Designing a minibinder against a bacterial shikimate dehydrogenase domain

A lone tyrosine sits on a strand amid the helices and loops that form this site on a bacterial shikimate dehydrogenase substrate binding N-terminal domain-containing protein. The binder set against it was a helical protein of 90 residues. All structures and binding outcomes here were computed, not measured.

Target sequence: MTTDQKVGGSNPFGRTSTPSSAVKSESGCFPFPGVNSQGLAVREWDNRLVRDITKDTQLCISLSARPTSIGTRFHNHLYEALGLDFVYKAFTTTDITAAIAGVRGLGIRGCGVSMPWKEEVIALVDEMTPSASAIGSVNTIVNDEGRLVAYNTDVIALQAAEQFALYTGVRPSPEQVAEASRLSRA

Starting binder: DEEAILRLGQAAAKKDEKEFNKVLKNSNFSGSAKKLFKKLYKIAQLPDKKEAVKNAKKVRDKIKKSGSKEAMHNFKSFMITVETSERLMQ

Residues numbered above 90 belong to the target, and all mutations were in the binder. At the start, binder helix 4 lay along target P130, S133 and A134, while helix 5 ran from I135 and V155, past S131 and the tyrosine, Y151, to E162 and R171. Each round began from the working design, the best found so far.

With E83->I/R87->W in the first round, predicted affinity fell sharply. Both positions lie on helix 5, where E83 had hydrogen-bonded to target T129 and S131, and R87 had made a salt bridge with D144 and a hydrogen bond to Y151. The variant could not be placed reliably. Losing those polar contacts was a plausible cause, though the two mutations could not be separated.

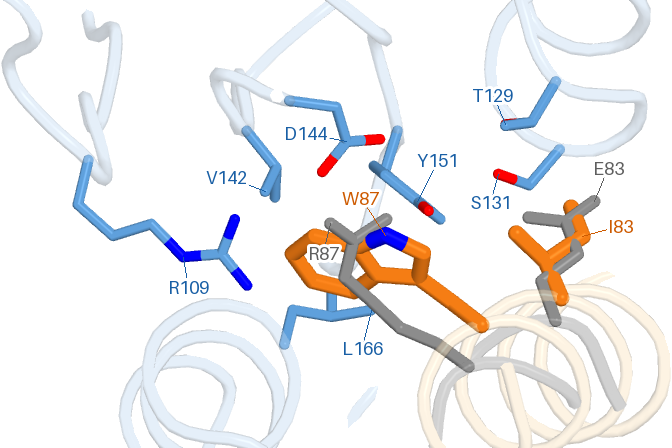
E83->I/R87->W laid onto the earlier pose near target T129, S131, D144 and Y151, with old side chains gray, new ones orange and target residues blue. Throughout, dashed lines are the polar contacts of just the one model drawn; a bond that most other predictions lack is treated as absent in the text.

Introduced into the starting binder, T84->I gave a lower computed affinity. Isoleucine on helix 5 still rested against target E162 and L166, but had no hydroxyl to keep the threonine's hydrogen bond to E162. That probably mattered in this pose, and binder M79, E83 and L88 also lost some packing.

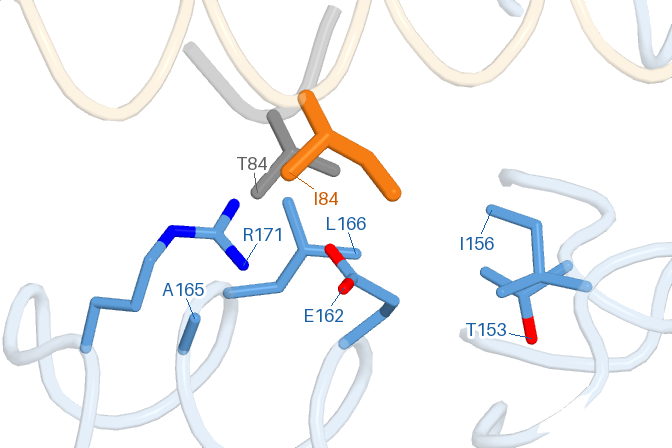
T84->I beside target E162 and L166.

Relative to the working design, E2->W/E83->L was predicted to strongly disfavor the complex. E2, on helix 1, had only grazed target I156 and A157, whereas E83 had been hydrogen-bonded to T129 and S131. No dependable pose emerged, and the second hydrophobic replacement of E83 was the likelier culprit.

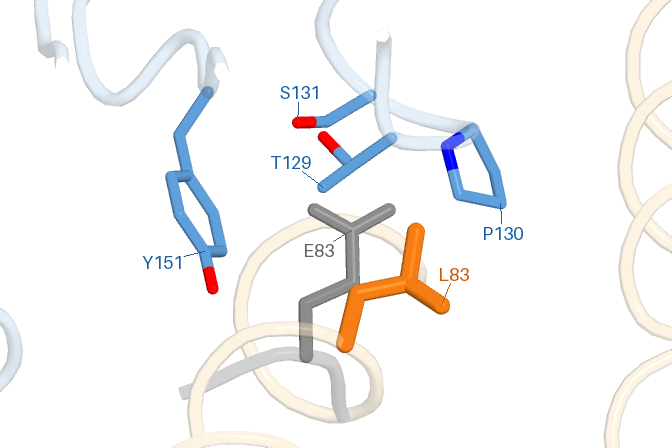
E83->L laid onto the earlier pose near target T129, P130, S131 and Y151.

When E2->M was made, the binder was expected to bind worse. Methionine brushed target I156, much as glutamate had, so the contacts offered little explanation. The starting binder remained the working design.

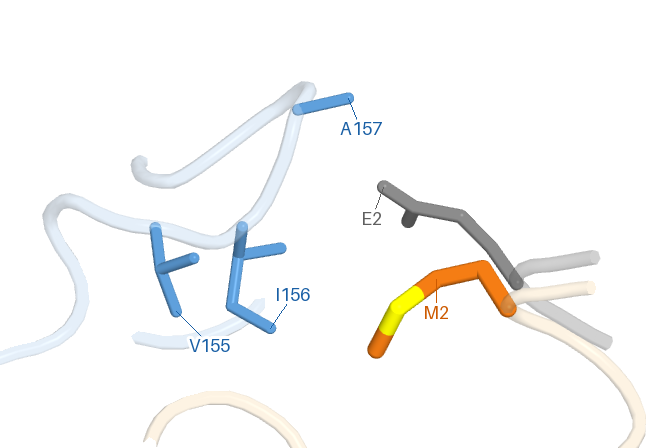
E2->M near target I156 and A157.

The M79->L/L88->R change helped greatly in the prediction. On helix 5, M79 had packed against target P130 and S131, while L79 only skimmed S131, A134 and I135. L88 had leaned on A165 and the stretch from G169 to R171; R88 formed a salt bridge with E162 and lay against R171 despite their like charges. The binder also shifted, bringing its K49 onto P130, V53 onto A134 and F75 onto I135, while giving up contacts such as H73 with V155. The salt bridge and the new seating may both have contributed. This became the working design.

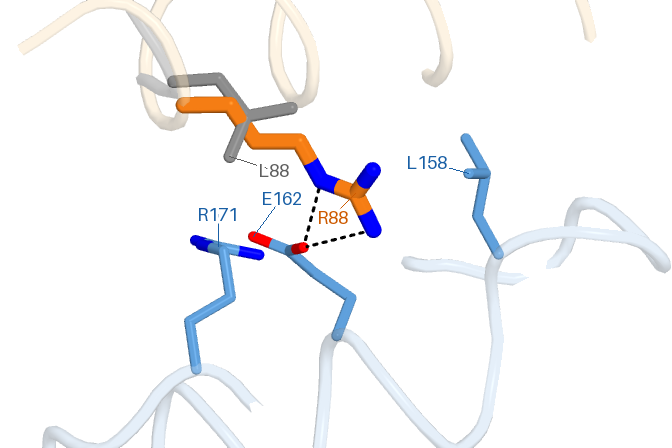
L88->R near target L158, E162 and R171, with the old binder laid onto the new pose.

In the next round, R88->V lowered modelled affinity. Valine, short and uncharged, lost the salt bridge to target E162 and scarcely reached R171. This single mutation suggested that the arginine was useful in its own right, even beside another positive charge.

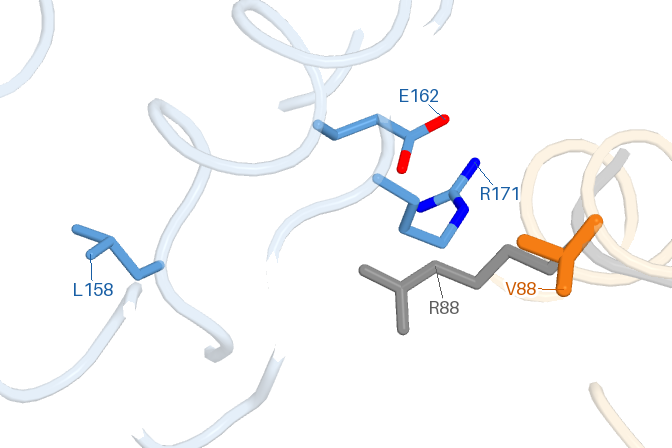
R88->V near target E162 and R171.

With A56->S/E83->A, predicted affinity dropped steeply. Position 56, on helix 4, stayed at the fringe of target A134 either way. Alanine at 83, however, gave up the hydrogen bonds to T129 and S131, which probably explained most of the loss. Binder K49 also left P130, and R87 left L166.

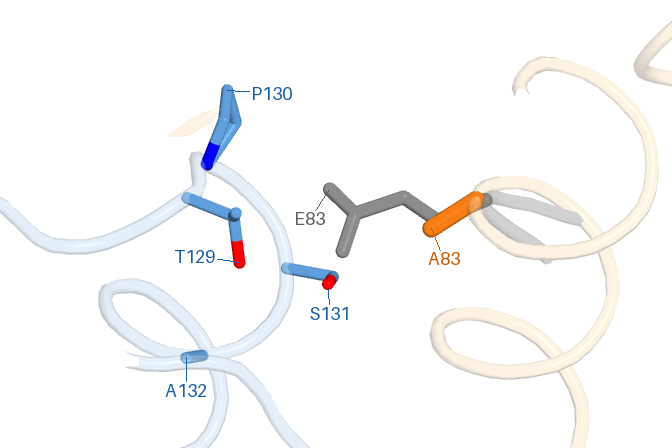
E83->A beside target T129 and S131.

Introduced together on helix 4, V53->Y/A56->L left computed affinity badly compromised. V53 had fitted against target P130, S133 and A134, whereas tyrosine made only glancing contact with P130. L56 did pack on A134, but binder K49 and K57 lost their contacts with P130 and A134. The added bulk may have kept the two helices from lying close.

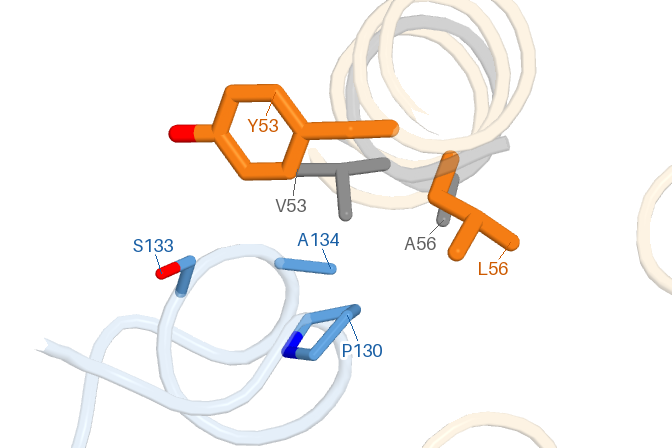
V53->Y/A56->L facing target P130, S133 and A134.

Relative to the working design, T81->Y seemed to leave predicted binding about the same. The threonine on helix 5 had hardly reached target V155, and tyrosine packed against both V155 and L158. The extra contact brought no evident benefit, and the mutation was not kept.

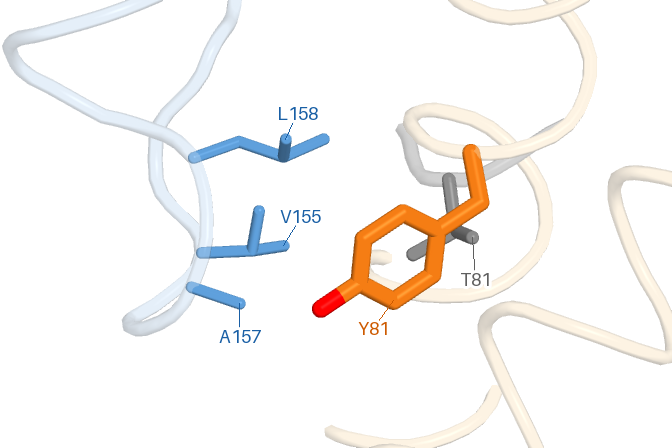
T81->Y near target V155 and L158.

When T84->I was made again, now alongside L79 and R88, the binder was expected to bind better. In the shifted pose T84 packed against target L158 and E162 without its earlier hydrogen bond, so there was presumably less to lose by removing the hydroxyl. Isoleucine kept that packing and added T153, and binder T81 settled onto L158. The same mutation had thus gone opposite ways in two settings, and this time it entered the working design.

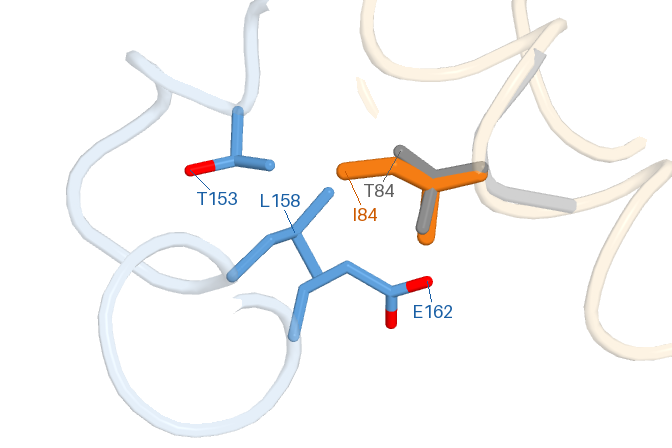
T84->I among target T153, L158 and E162.

The E83->D/R88->A change hurt predicted binding. Aspartate still hydrogen-bonded to the side chain and backbone of target S131 but no longer to T129, consistent with its shorter reach. A88 made no lasting contact, so the salt bridge to E162 went too, and binder L6 and T81 came off L158. Either mutation could have been responsible.

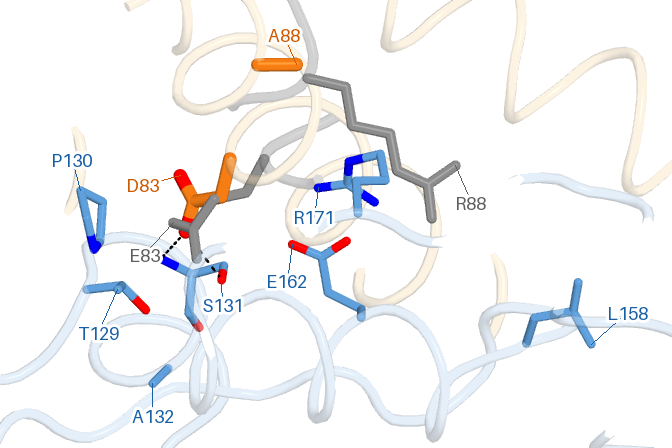
E83->D/R88->A with target T129, S131, E162 and R171.

The following round, V53->W/I80->H, greatly lowered modelled affinity. I80, on helix 5, had nestled against target I135 and the loop from N152 to V155, and V53 against P130, S133 and A134. No credible pose was found. A large ring at 53 and a polar one at 80 could each have spoiled a close fit.

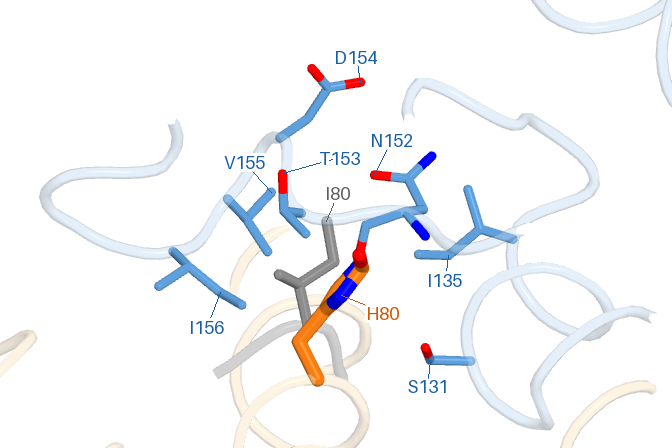
I80->H near target I135 and the loop from N152 to I156.

With I80->L/R87->K, predicted affinity fell a long way, conservative though both mutations looked. Leucine kept target N152 and T153 and reached I156, but lost I135, D154 and V155. R87 had by now been packing against Y151 and L166 and pairing with E162; lysine merely grazed Y151. Binder L6 and T81 also lost L158, and I84 lost T153. Side-chain shape apparently mattered at one or both positions.

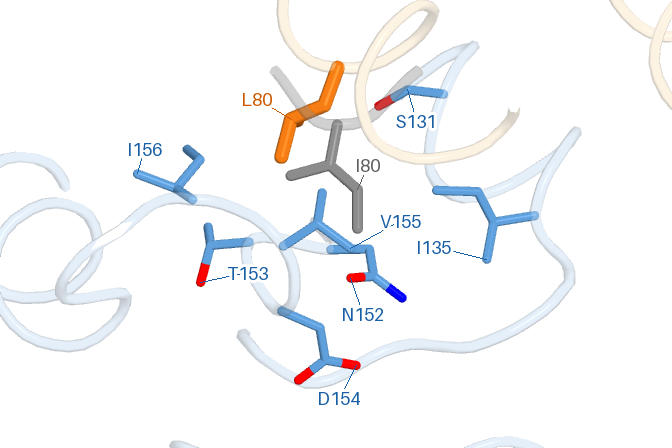
I80->L near target I135, N152, T153 and I156.

Introduced on helix 5, K76->M/T81->W reduced computed affinity. Methionine lay against target I135 as lysine had, while tryptophan packed on V155 in place of the threonine's L158. Binder L6 lost L158 and I84 lost T153. Since tyrosine had been tolerated at 81 in an earlier working design, bulk alone was not a clear explanation.

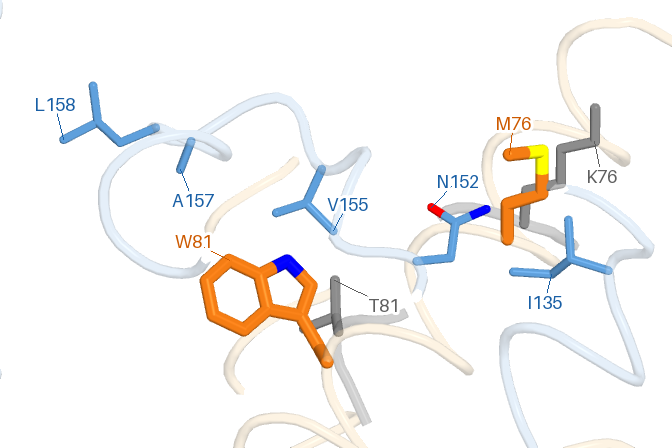
K76->M/T81->W near target I135, V155 and L158.

Relative to the working design, R60->F/I80->Y was predicted to disfavor the complex heavily. F60, on helix 4, packed on target A134 and I135 but could not replace the arginine's hydrogen bond to the A134 backbone. Y80 gained I156 and a hydrogen bond to E162, yet lost I135, D154 and V155. The binder shifted, gaining some contacts while V53 left A134, F75 left I135 and L6 left L158. The new contacts apparently did not make up for the old.

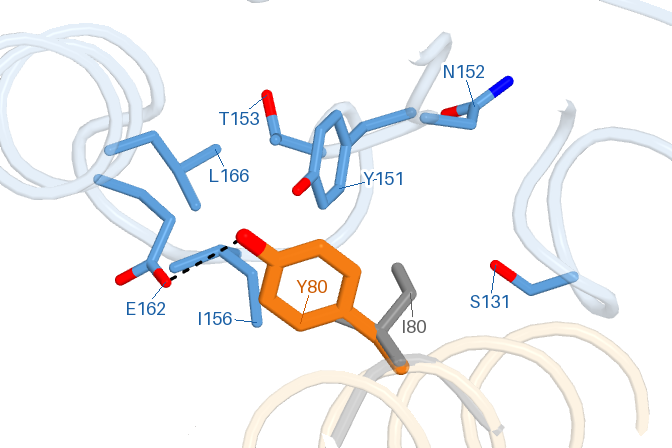
I80->Y near target N152, T153, I156 and E162, with the old binder laid onto the new pose.

The best design overall carried M79->L/T84->I/L88->R. It was predicted to bind far better than the start, with a confidently modelled interface.

Final binder: DEEAILRLGQAAAKKDEKEFNKVLKNSNFSGSAKKLFKKLYKIAQLPDKKEAVKNAKKVRDKIKKSGSKEAMHNFKSFLITVEISERRMQ

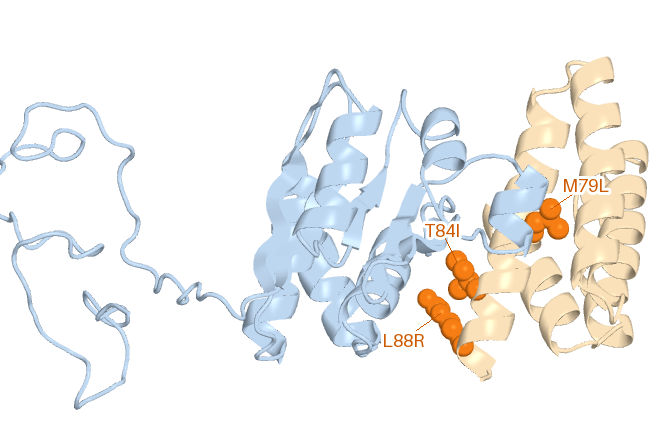
The final complex, with the target pale blue, the binder pale orange and side chains that differ from the start as orange spheres.

The predictions favored a binder whose helix 5 combined polar anchors with compact hydrophobic side chains. They favored glutamate at 83, hydrogen-bonded to target T129 and S131, and isoleucine at 80, against I135 and the N152 to V155 loop. Every variant that replaced either did worse, although each carried a second mutation. Arginines at 87 and 88 suited target E162, with direct evidence only for 88. Isoleucine at 84 was favored against T153 and L158 in the shifted pose that came with L79 and R88, where threonine no longer hydrogen-bonded to E162.

On helix 4, the predictions supported keeping a small valine at 53 against target P130, S133 and A134, and arginine at 60 for the A134 backbone, again judging from paired mutations. They argued against hydrophobic or shortened residues at 83, rings at 53 or 80, and a small uncharged residue at 88, and they showed no gain from an aromatic at 81.